The target is a bacterial metal-sulfur cluster biosynthetic enzyme, or possibly one domain of it: MEKEEAMNIDSLPENLISVFSEVKHPAIASSLIDLGIIRDVTVDARTVRVTFAFPFPDIPIEDVLVSSIADPIRKLGYEIEHAIEVMTDQERDEFLRLETEGWQGL

The starting binder was this nanobody, numbered sequentially along its chain: QVQLQESGGGLVQAGGSLRLSCTASGRTAGFPITGWFRQAPGKEREFVATVNFIADTTDYADSVKGRFTISRDNAKNTVYLQMNSLKPEDTAVYYCAATSPYRYLTEENVDYWGQGTQVTVSS

A model of the two together, with the target as the first chain:
């Protein structure tokens, strides 16, 4: 019972699309969308709900990654809620490959 | 070729100070989670301090809190451990260590180790 959902960012209001497409990982030359860190996004009235997927549970940069999306969304006048999931082994392997290819460091 | 290079170790009297440096090169340049472990003769290697440059946080082993300070040069690629009020119990080989931003710095999670630098605190 494998769940695989494509990110459907193009159905969002344009100002939200800009946030999700432009926010990048602090050490990787790729967006959080392209890395697979943003899994699901829904908007209901003025509330944006975002599901984050991380390669491991309890990562040390969780708050930074969440805030990088949440802060611009709040500045646009939305409320934001989020959930956190852990990547499957296959998703993690792909994420780590993308990280290696795009690594810029600080 | 990936390297972490420690410097600044030496001999110091109890109550004295030393500053260790760890310079990263290659892929470890810009690693956001870096820290220090130490190993005294006949003992297992133990965590000392870590800094997370993405989260702007630091953490310390209880035995060194208030005496040691970890920091990073603004030019990046160099992490410092300022060691004050040194005690004979601080005598050890000190190792620089780095890990990915998705794991906490523990001995099992270290991706890259330095070669170690000796600190000896005489009574």
């Amino acid at each position: 019972m494998e769940k695989e959902e494509a990110m459907n960012i193009d159905s969002l209001p344009e100002n939200l699309i800009s946030v999700f497409s432009e926010v990048k990982h602090p050490a990787i030359a790729s967006s959080l969308i392209d890395l697979g860190i943003i899994r699901d996004v829904t908007v209901d009235a003025r509330t944006v709900r975002v599901t984050f997927a991380f390669p491991f549970p309890d990562i040390p940069i969780e708050d930074v990654l969440v805030s990088s999306i949440a802060d611009p969304i709040r500045k646009l006048g939305y409320e934001i809620e989020h959930a956190i999931e852990v990547m499957t082994d296959q998703e993690r392997d792909e994420f780590l490959r993308l990280e290696t290819e795009g690594w810029q460091g600080l | 070729q990936v390297q972490l290079q420690e410097s600044g170790g030496g001999l110091v009297q109890a109550g004295g100070s030393l500053r260790l440096s760890c310079t990263a090169s290659g892929r470890t340049a810009g690693f956001p989670i870096t820290g220090w472990f130490r190993q005294a003769p006949g003992k297992e290697r133990e965590f000392v301090a870590t800094v997370n440059f993405i989260a702007d946080t630091t953490d310390y082993a209880d035995s060194v809190k208030g005496r040691f300070t970890i920091s990073r040069d603004n030019a990046k690629n160099t992490v410092y451990l300022q060691m004050n009020s040194l005690k004979p119990e601080d005598t050890a080989v000190y190792y620089c260590a780095a890990t990915s931003p998705y794991r906490y710095l523990t001995e099992e999670n270290v991706d890259y180790w330095g070669q170690g630098t000796q600190v000896t605190v005489s009574s």

Every structure and binding outcome here was computed, and none was measured.

The first mutant combined P32M in CDR1 with N52D in CDR2, and it ranked worse than the starting design, our reference. The binder's P32 had rested against target W103 and L106, whereas methionine found no steady partner. Position 52 still only grazed target P60 and I61, and framework R72 lost its hydrogen bond to the backbone of target L106. Either substitution could have been responsible.

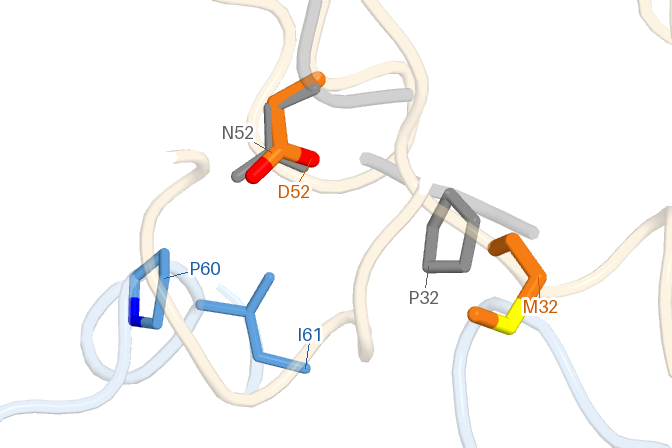
P32M and N52D near target P60 and I61, with the old binder laid onto the new pose, old side chains in gray, new ones in orange and target residues in blue. The close-ups each come from a single predicted structure, whose polar contacts are dashed; some don't hold up in repeat predictions, and the text doesn't count them.

P32M alone ranked about the same as the reference and was not kept. The proline's contacts disappeared again, but the binder's F31 reached target A27 and I28, and its R27 reached target Q104. The loop seemed to trade one set of contacts for another.

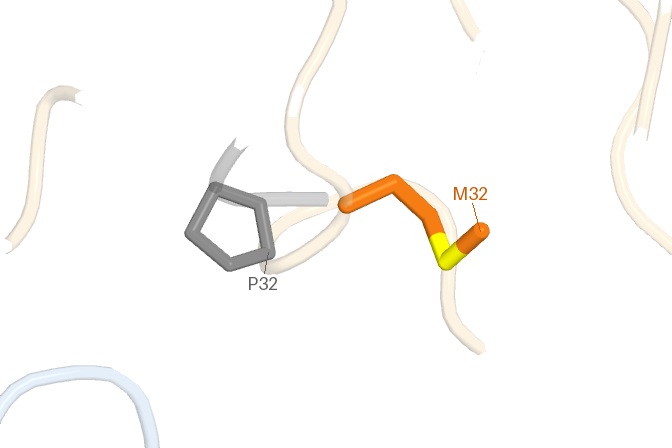
P32M, with the old binder laid onto the new pose and no target residue close enough to draw.

N52D alone was predicted to diminish binding. Like asparagine, aspartate only brushed target P60 and I61, but the binder's I54 lost touch with target L106, and the R72 hydrogen bond went too. This suggested that N52D had been the costly half of the earlier pair.

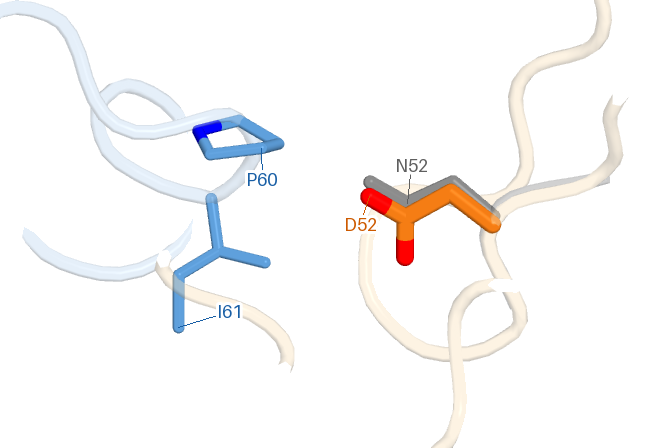
N52D beside target P60 and I61.

Next came R27G in CDR1 with A55E in CDR2, a mutant expected to be a weaker binder. Glycine gave up the arginine's contact with target W103. The glutamate reached further than alanine, lying against target I61 and V64 and hydrogen bonding to the V64 backbone, but it also came close to target D63. Repulsion between the acids, the missing arginine or a looser hold on target L106 may have outweighed those gains.

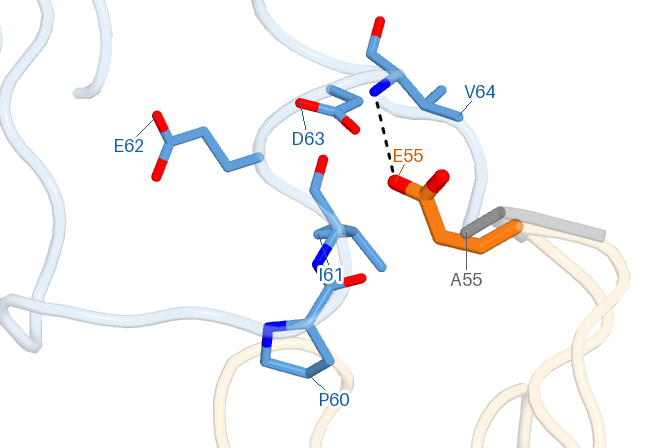
A55E among target P60, I61, E62, D63 and V64.

Y102F, in CDR3, ranked worse. The binder's tyrosine sat in a largely hydrophobic pocket lined by target P55, F56, I59, I61 and F95, and hydrogen bonded to target H25 and E99. Phenylalanine kept the hydrophobic contacts and even reached target I37 and L65, but it had no hydroxyl for those bonds. Although the binder's S100 picked up a bond to target E99, the pocket apparently preferred a ring with its own polar tip.

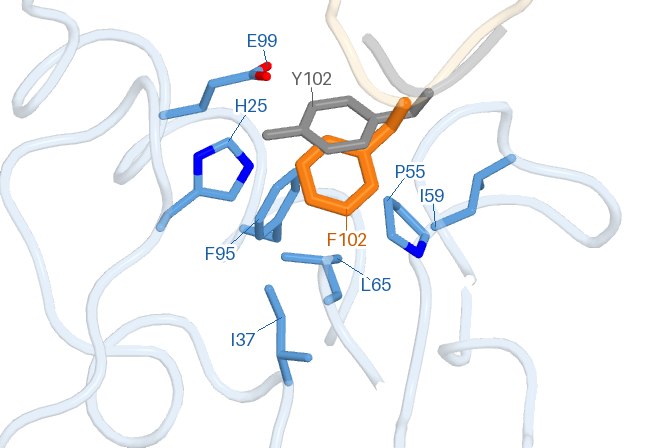
Y102F surrounded by target H25, I37, P55, I59, L65, F95 and E99.

One residue along, R103P was predicted to diminish binding sharply. The binder's arginine had lain against target F56, and with proline the complex could not be modelled reliably. Proline shortens the side chain and restricts the backbone, so it may have both removed that contact and distorted the loop carrying Y102.

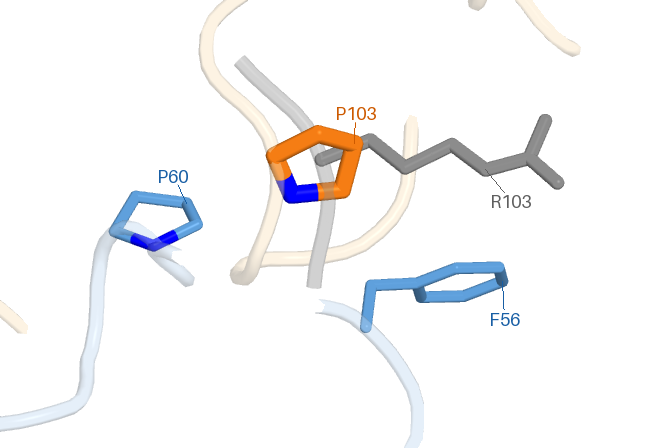
R103P near target F56 and P60, with the mutant laid onto the earlier design's pose.

Further along CDR3, N109Y with D111E ranked better, and this mutant became the reference. Neither position touched the target steadily before or after, and the binder's R72 lost its bond to target L106, so the contacts did not explain the gain. An effect on the loop's shape is possible, but neither substitution can be singled out.

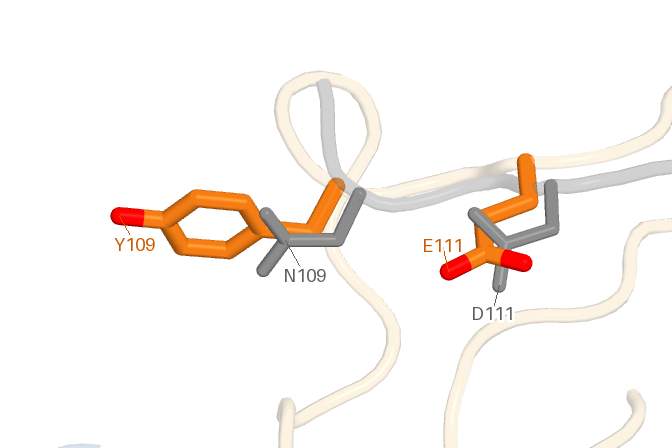
N109Y and D111E, with no target residue near enough to be shown.

On this new reference, N52D ranked far worse. Its light touch on target P60 and I61 was unchanged, but a backbone-to-backbone hydrogen bond between the binder's G30 and target L106 disappeared. The cost again seemed to be indirect, and again involved the target's C-terminal residue.

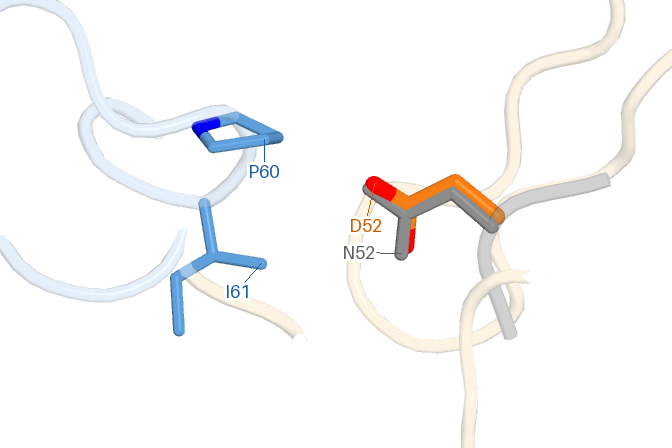
N52D next to target P60 and I61.

Pairing P32M with T34R, both in CDR1, was predicted to boost binding, and both were carried forward. In the reference, proline touched only target W103, while the longer, flexible methionine covered both W103 and L106. Position 34 made no steady contact as either residue. The binder's A29 settled against target T100 and W103 and its N77 met target L106, while the G30 backbone bond was among the contacts lost. CDR1 appeared to have found a better fit, though the credit belongs to the pair.

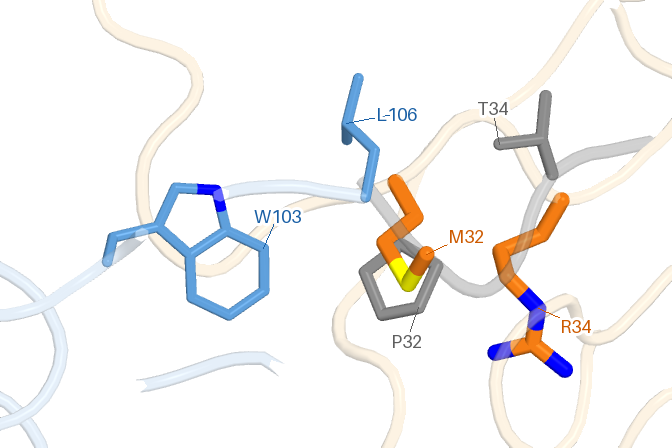
P32M and T34R with target W103 and L106, the old binder laid onto the new pose.

With those substitutions in place, N52D was expected to make a stronger binder, and it joined the reference. Position 52 still only skimmed target P60 and I61. Elsewhere, the binder's Y104 gained contact with target I59 and its N77 let go of target L106. These small shifts hardly explained the reversal. One possibility is that the nearby R34 now balanced the aspartate's charge, and another is that the rearranged CDR1 no longer relied on the bonds that N52D had disturbed.

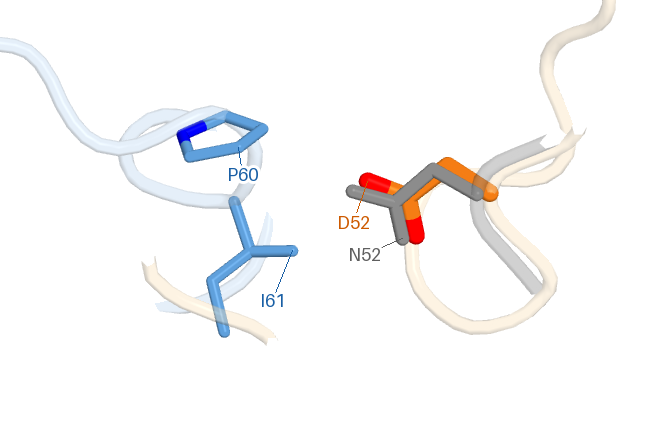
N52D alongside target P60 and I61.

A29S in CDR1 with V110A in CDR3 left predicted binding essentially unchanged, so the reference stayed. Serine, only slightly larger than alanine, lay against the same target residues, T100 and W103. Position 110 had no steady contact either way. The binder's Y102 fitted less closely against target E99 but kept its hydrogen bond.

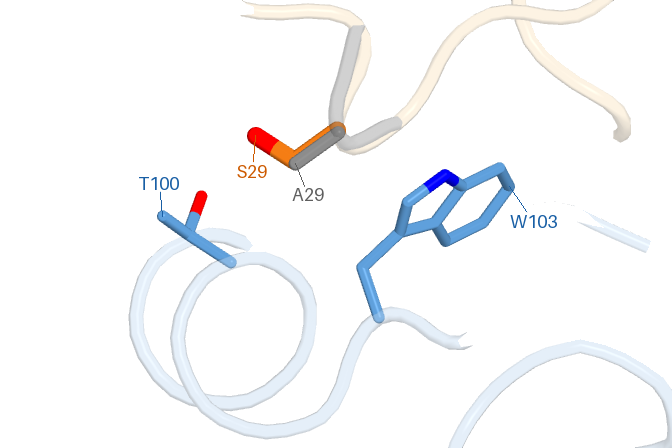
A29S against target T100 and W103.

When V110A was instead combined with S100T, also in CDR3, the mutant was expected to be a much weaker binder. The binder's S100 had brushed target F56, and threonine made no steady contact. Despite gains at target P60 and I61, the binder's A29 lost target T100 and its M32 lost target W103. Since V110A had just been tolerated, threonine was the likelier cause, perhaps because its branched side chain disturbed the loop leading to Y102.

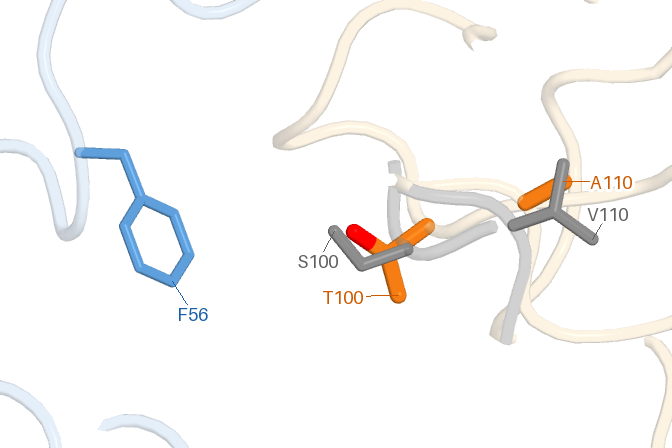
S100T and V110A, with target F56.

Y102I ranked far worse. Where tyrosine had filled the pocket and bonded to target H25 and E99, isoleucine yielded no trustworthy model of the complex. It is hydrophobic but has neither the ring nor the hydroxyl, and it did worse than phenylalanine had, suggesting that both features matter.

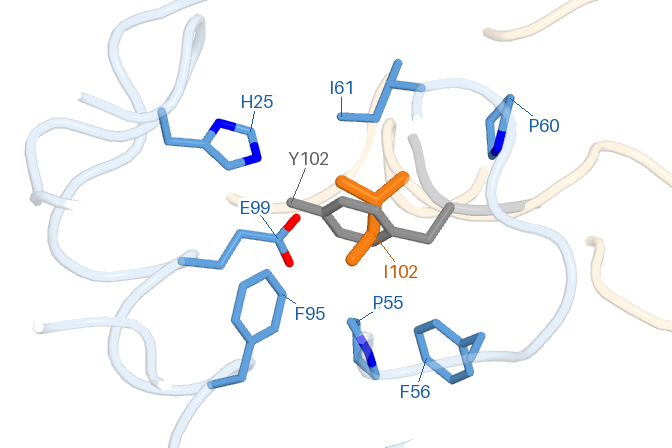
Y102I with target H25, P55, F56, P60, I61, F95 and E99.

G30R in CDR1 together with Y104N in CDR3 was predicted to diminish binding greatly. Glycine had scarcely reached target E99 and W103, while arginine leaned on both and formed a salt bridge with E99. But the binder's Y104 had covered target D58, I59 and P60, and the small, polar asparagine only grazed D58 and P60. The binder's A29 and M32 also lost contacts. The salt bridge did not rescue the mutant, and either the missing ring or crowding in CDR1 could have been at fault.

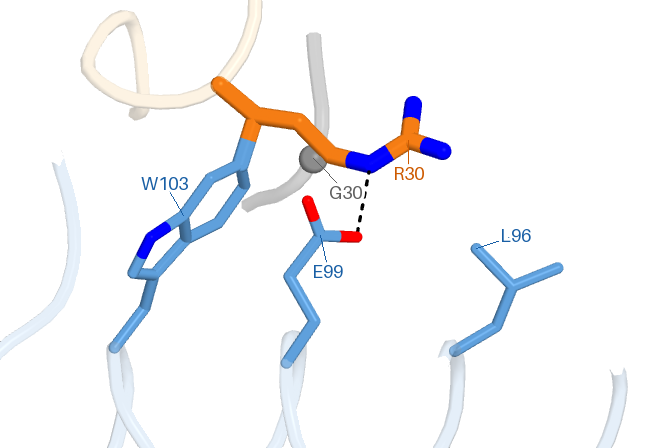
G30R near target L96, E99 and W103.

Two acidic substitutions in CDR1, A29D and F31E, ranked worse. Aspartate kept the alanine's contact with target T100 but lost W103, and glutamate, like the phenylalanine before it, made only glancing contact. The binder's T28 gained a hydrogen bond to target W103, while its Y104 lost target I59. Negative charge was plausibly a poor match for a patch with a tryptophan and the acidic E99 nearby.

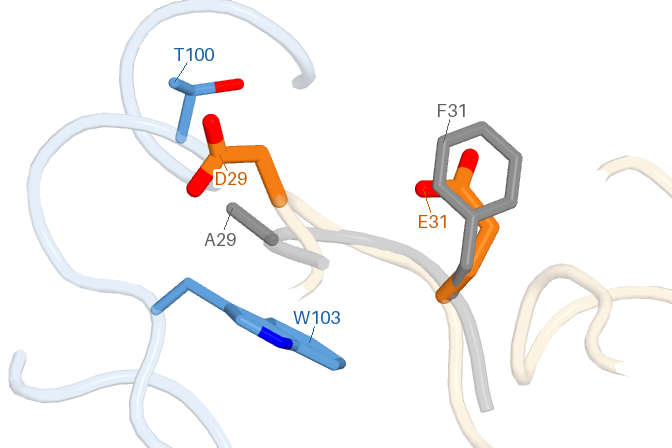
A29D and F31E by target T100 and W103.

The mutant carrying I54M in CDR2 and Y104K in CDR3 was expected to be a far weaker binder. Methionine kept the isoleucine's contacts with target P26, I61 and L106 and added H25, A27 and W103. Lysine, however, hardly reached target D58 and P60, and formed no salt bridge with the aspartate. Both mutants lacking the binder's Y104 had now fared very poorly, which pointed to its broad ring, although it was never replaced alone.

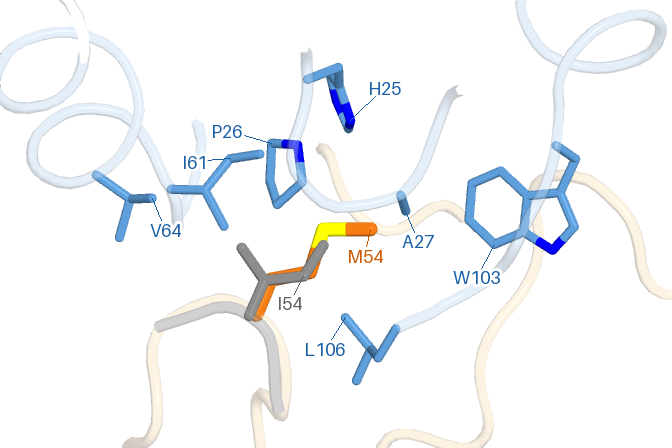
I54M among target H25, P26, A27, I61, V64, W103 and L106.

D52T in CDR2 with Y102W in CDR3 ranked far worse. Threonine made firmer contact with target I61 than aspartate had. Tryptophan occupied the pocket and hydrogen bonded to target E99, but lost the tyrosine's bond to H25. The whole binder shifted, pulling its M32 away from target W103 and L106. The larger ring may have been too bulky for the original fit, though D52T could also have contributed.

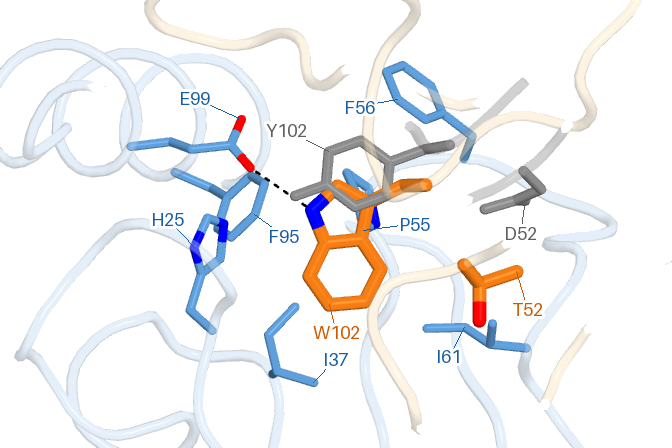
Y102W and D52T with target H25, I37, P55, F56, I61, F95 and E99.

A29S by itself made no appreciable difference to the ranking and was not kept. Serine again took over the alanine's contacts with target T100 and W103, while the binder's Y102 and Y104 eased away from target E99 and I59, respectively. Either small side chain seemed acceptable here.

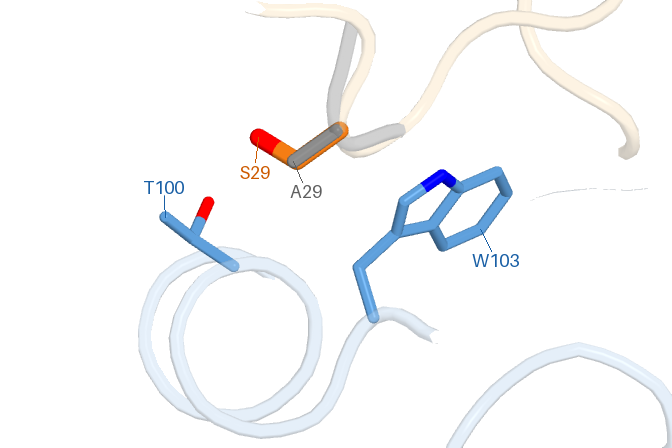
A29S beside target T100 and W103.

The best design overall therefore carried P32M, T34R, N52D, N109Y and D111E. It ranked far better than the starting nanobody, and its interface was predicted with confidence.

Its sequence was: QVQLQESGGGLVQAGGSLRLSCTASGRTAGFMIRGWFRQAPGKEREFVATVDFIADTTDYADSVKGRFTISRDNAKNTVYLQMNSLKPEDTAVYYCAATSPYRYLTEEYVEYWGQGTQVTVSS

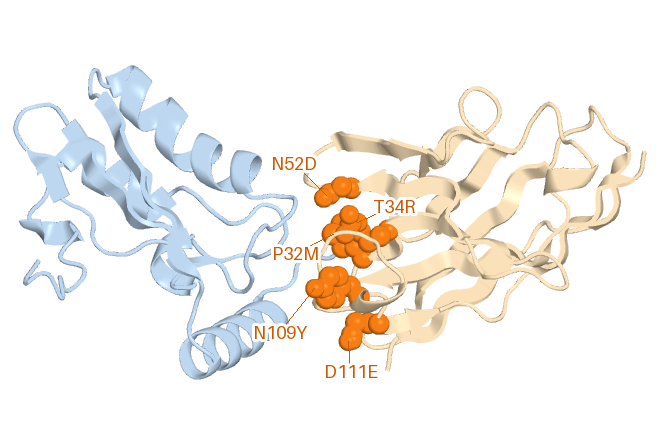
The whole final complex, with the target in pale blue, the binder in pale orange and the side chains that differ from the start as orange spheres.

What does this target want from a binder? The predictions favor, above all, a tyrosine at binder position 102, with its ring among target P55, F56, I59, I61 and F95 and its hydroxyl reaching H25 and E99. Beside it, they favor the binder's R103 against target F56 and, less certainly, an aromatic ring at 104 over target D58, I59 and P60. The rest of the modelled interface is largely hydrophobic: the binder's I54 meets target P26, I61 and L106, its P101 and M32 meet target W103, and a small alanine or serine at 29 fits against target T100 and W103. Away from close contact, they favor the binder's Y109 with E111, R34 with M32, and D52 only once that CDR1 pair is present.

The predictions argue against replacing the binder's Y102 or putting proline at 103. On the evidence of paired substitutions, they also disfavor threonine at binder position 100, asparagine or lysine at 104, and acidic side chains at 29 and 31 or close to target D63.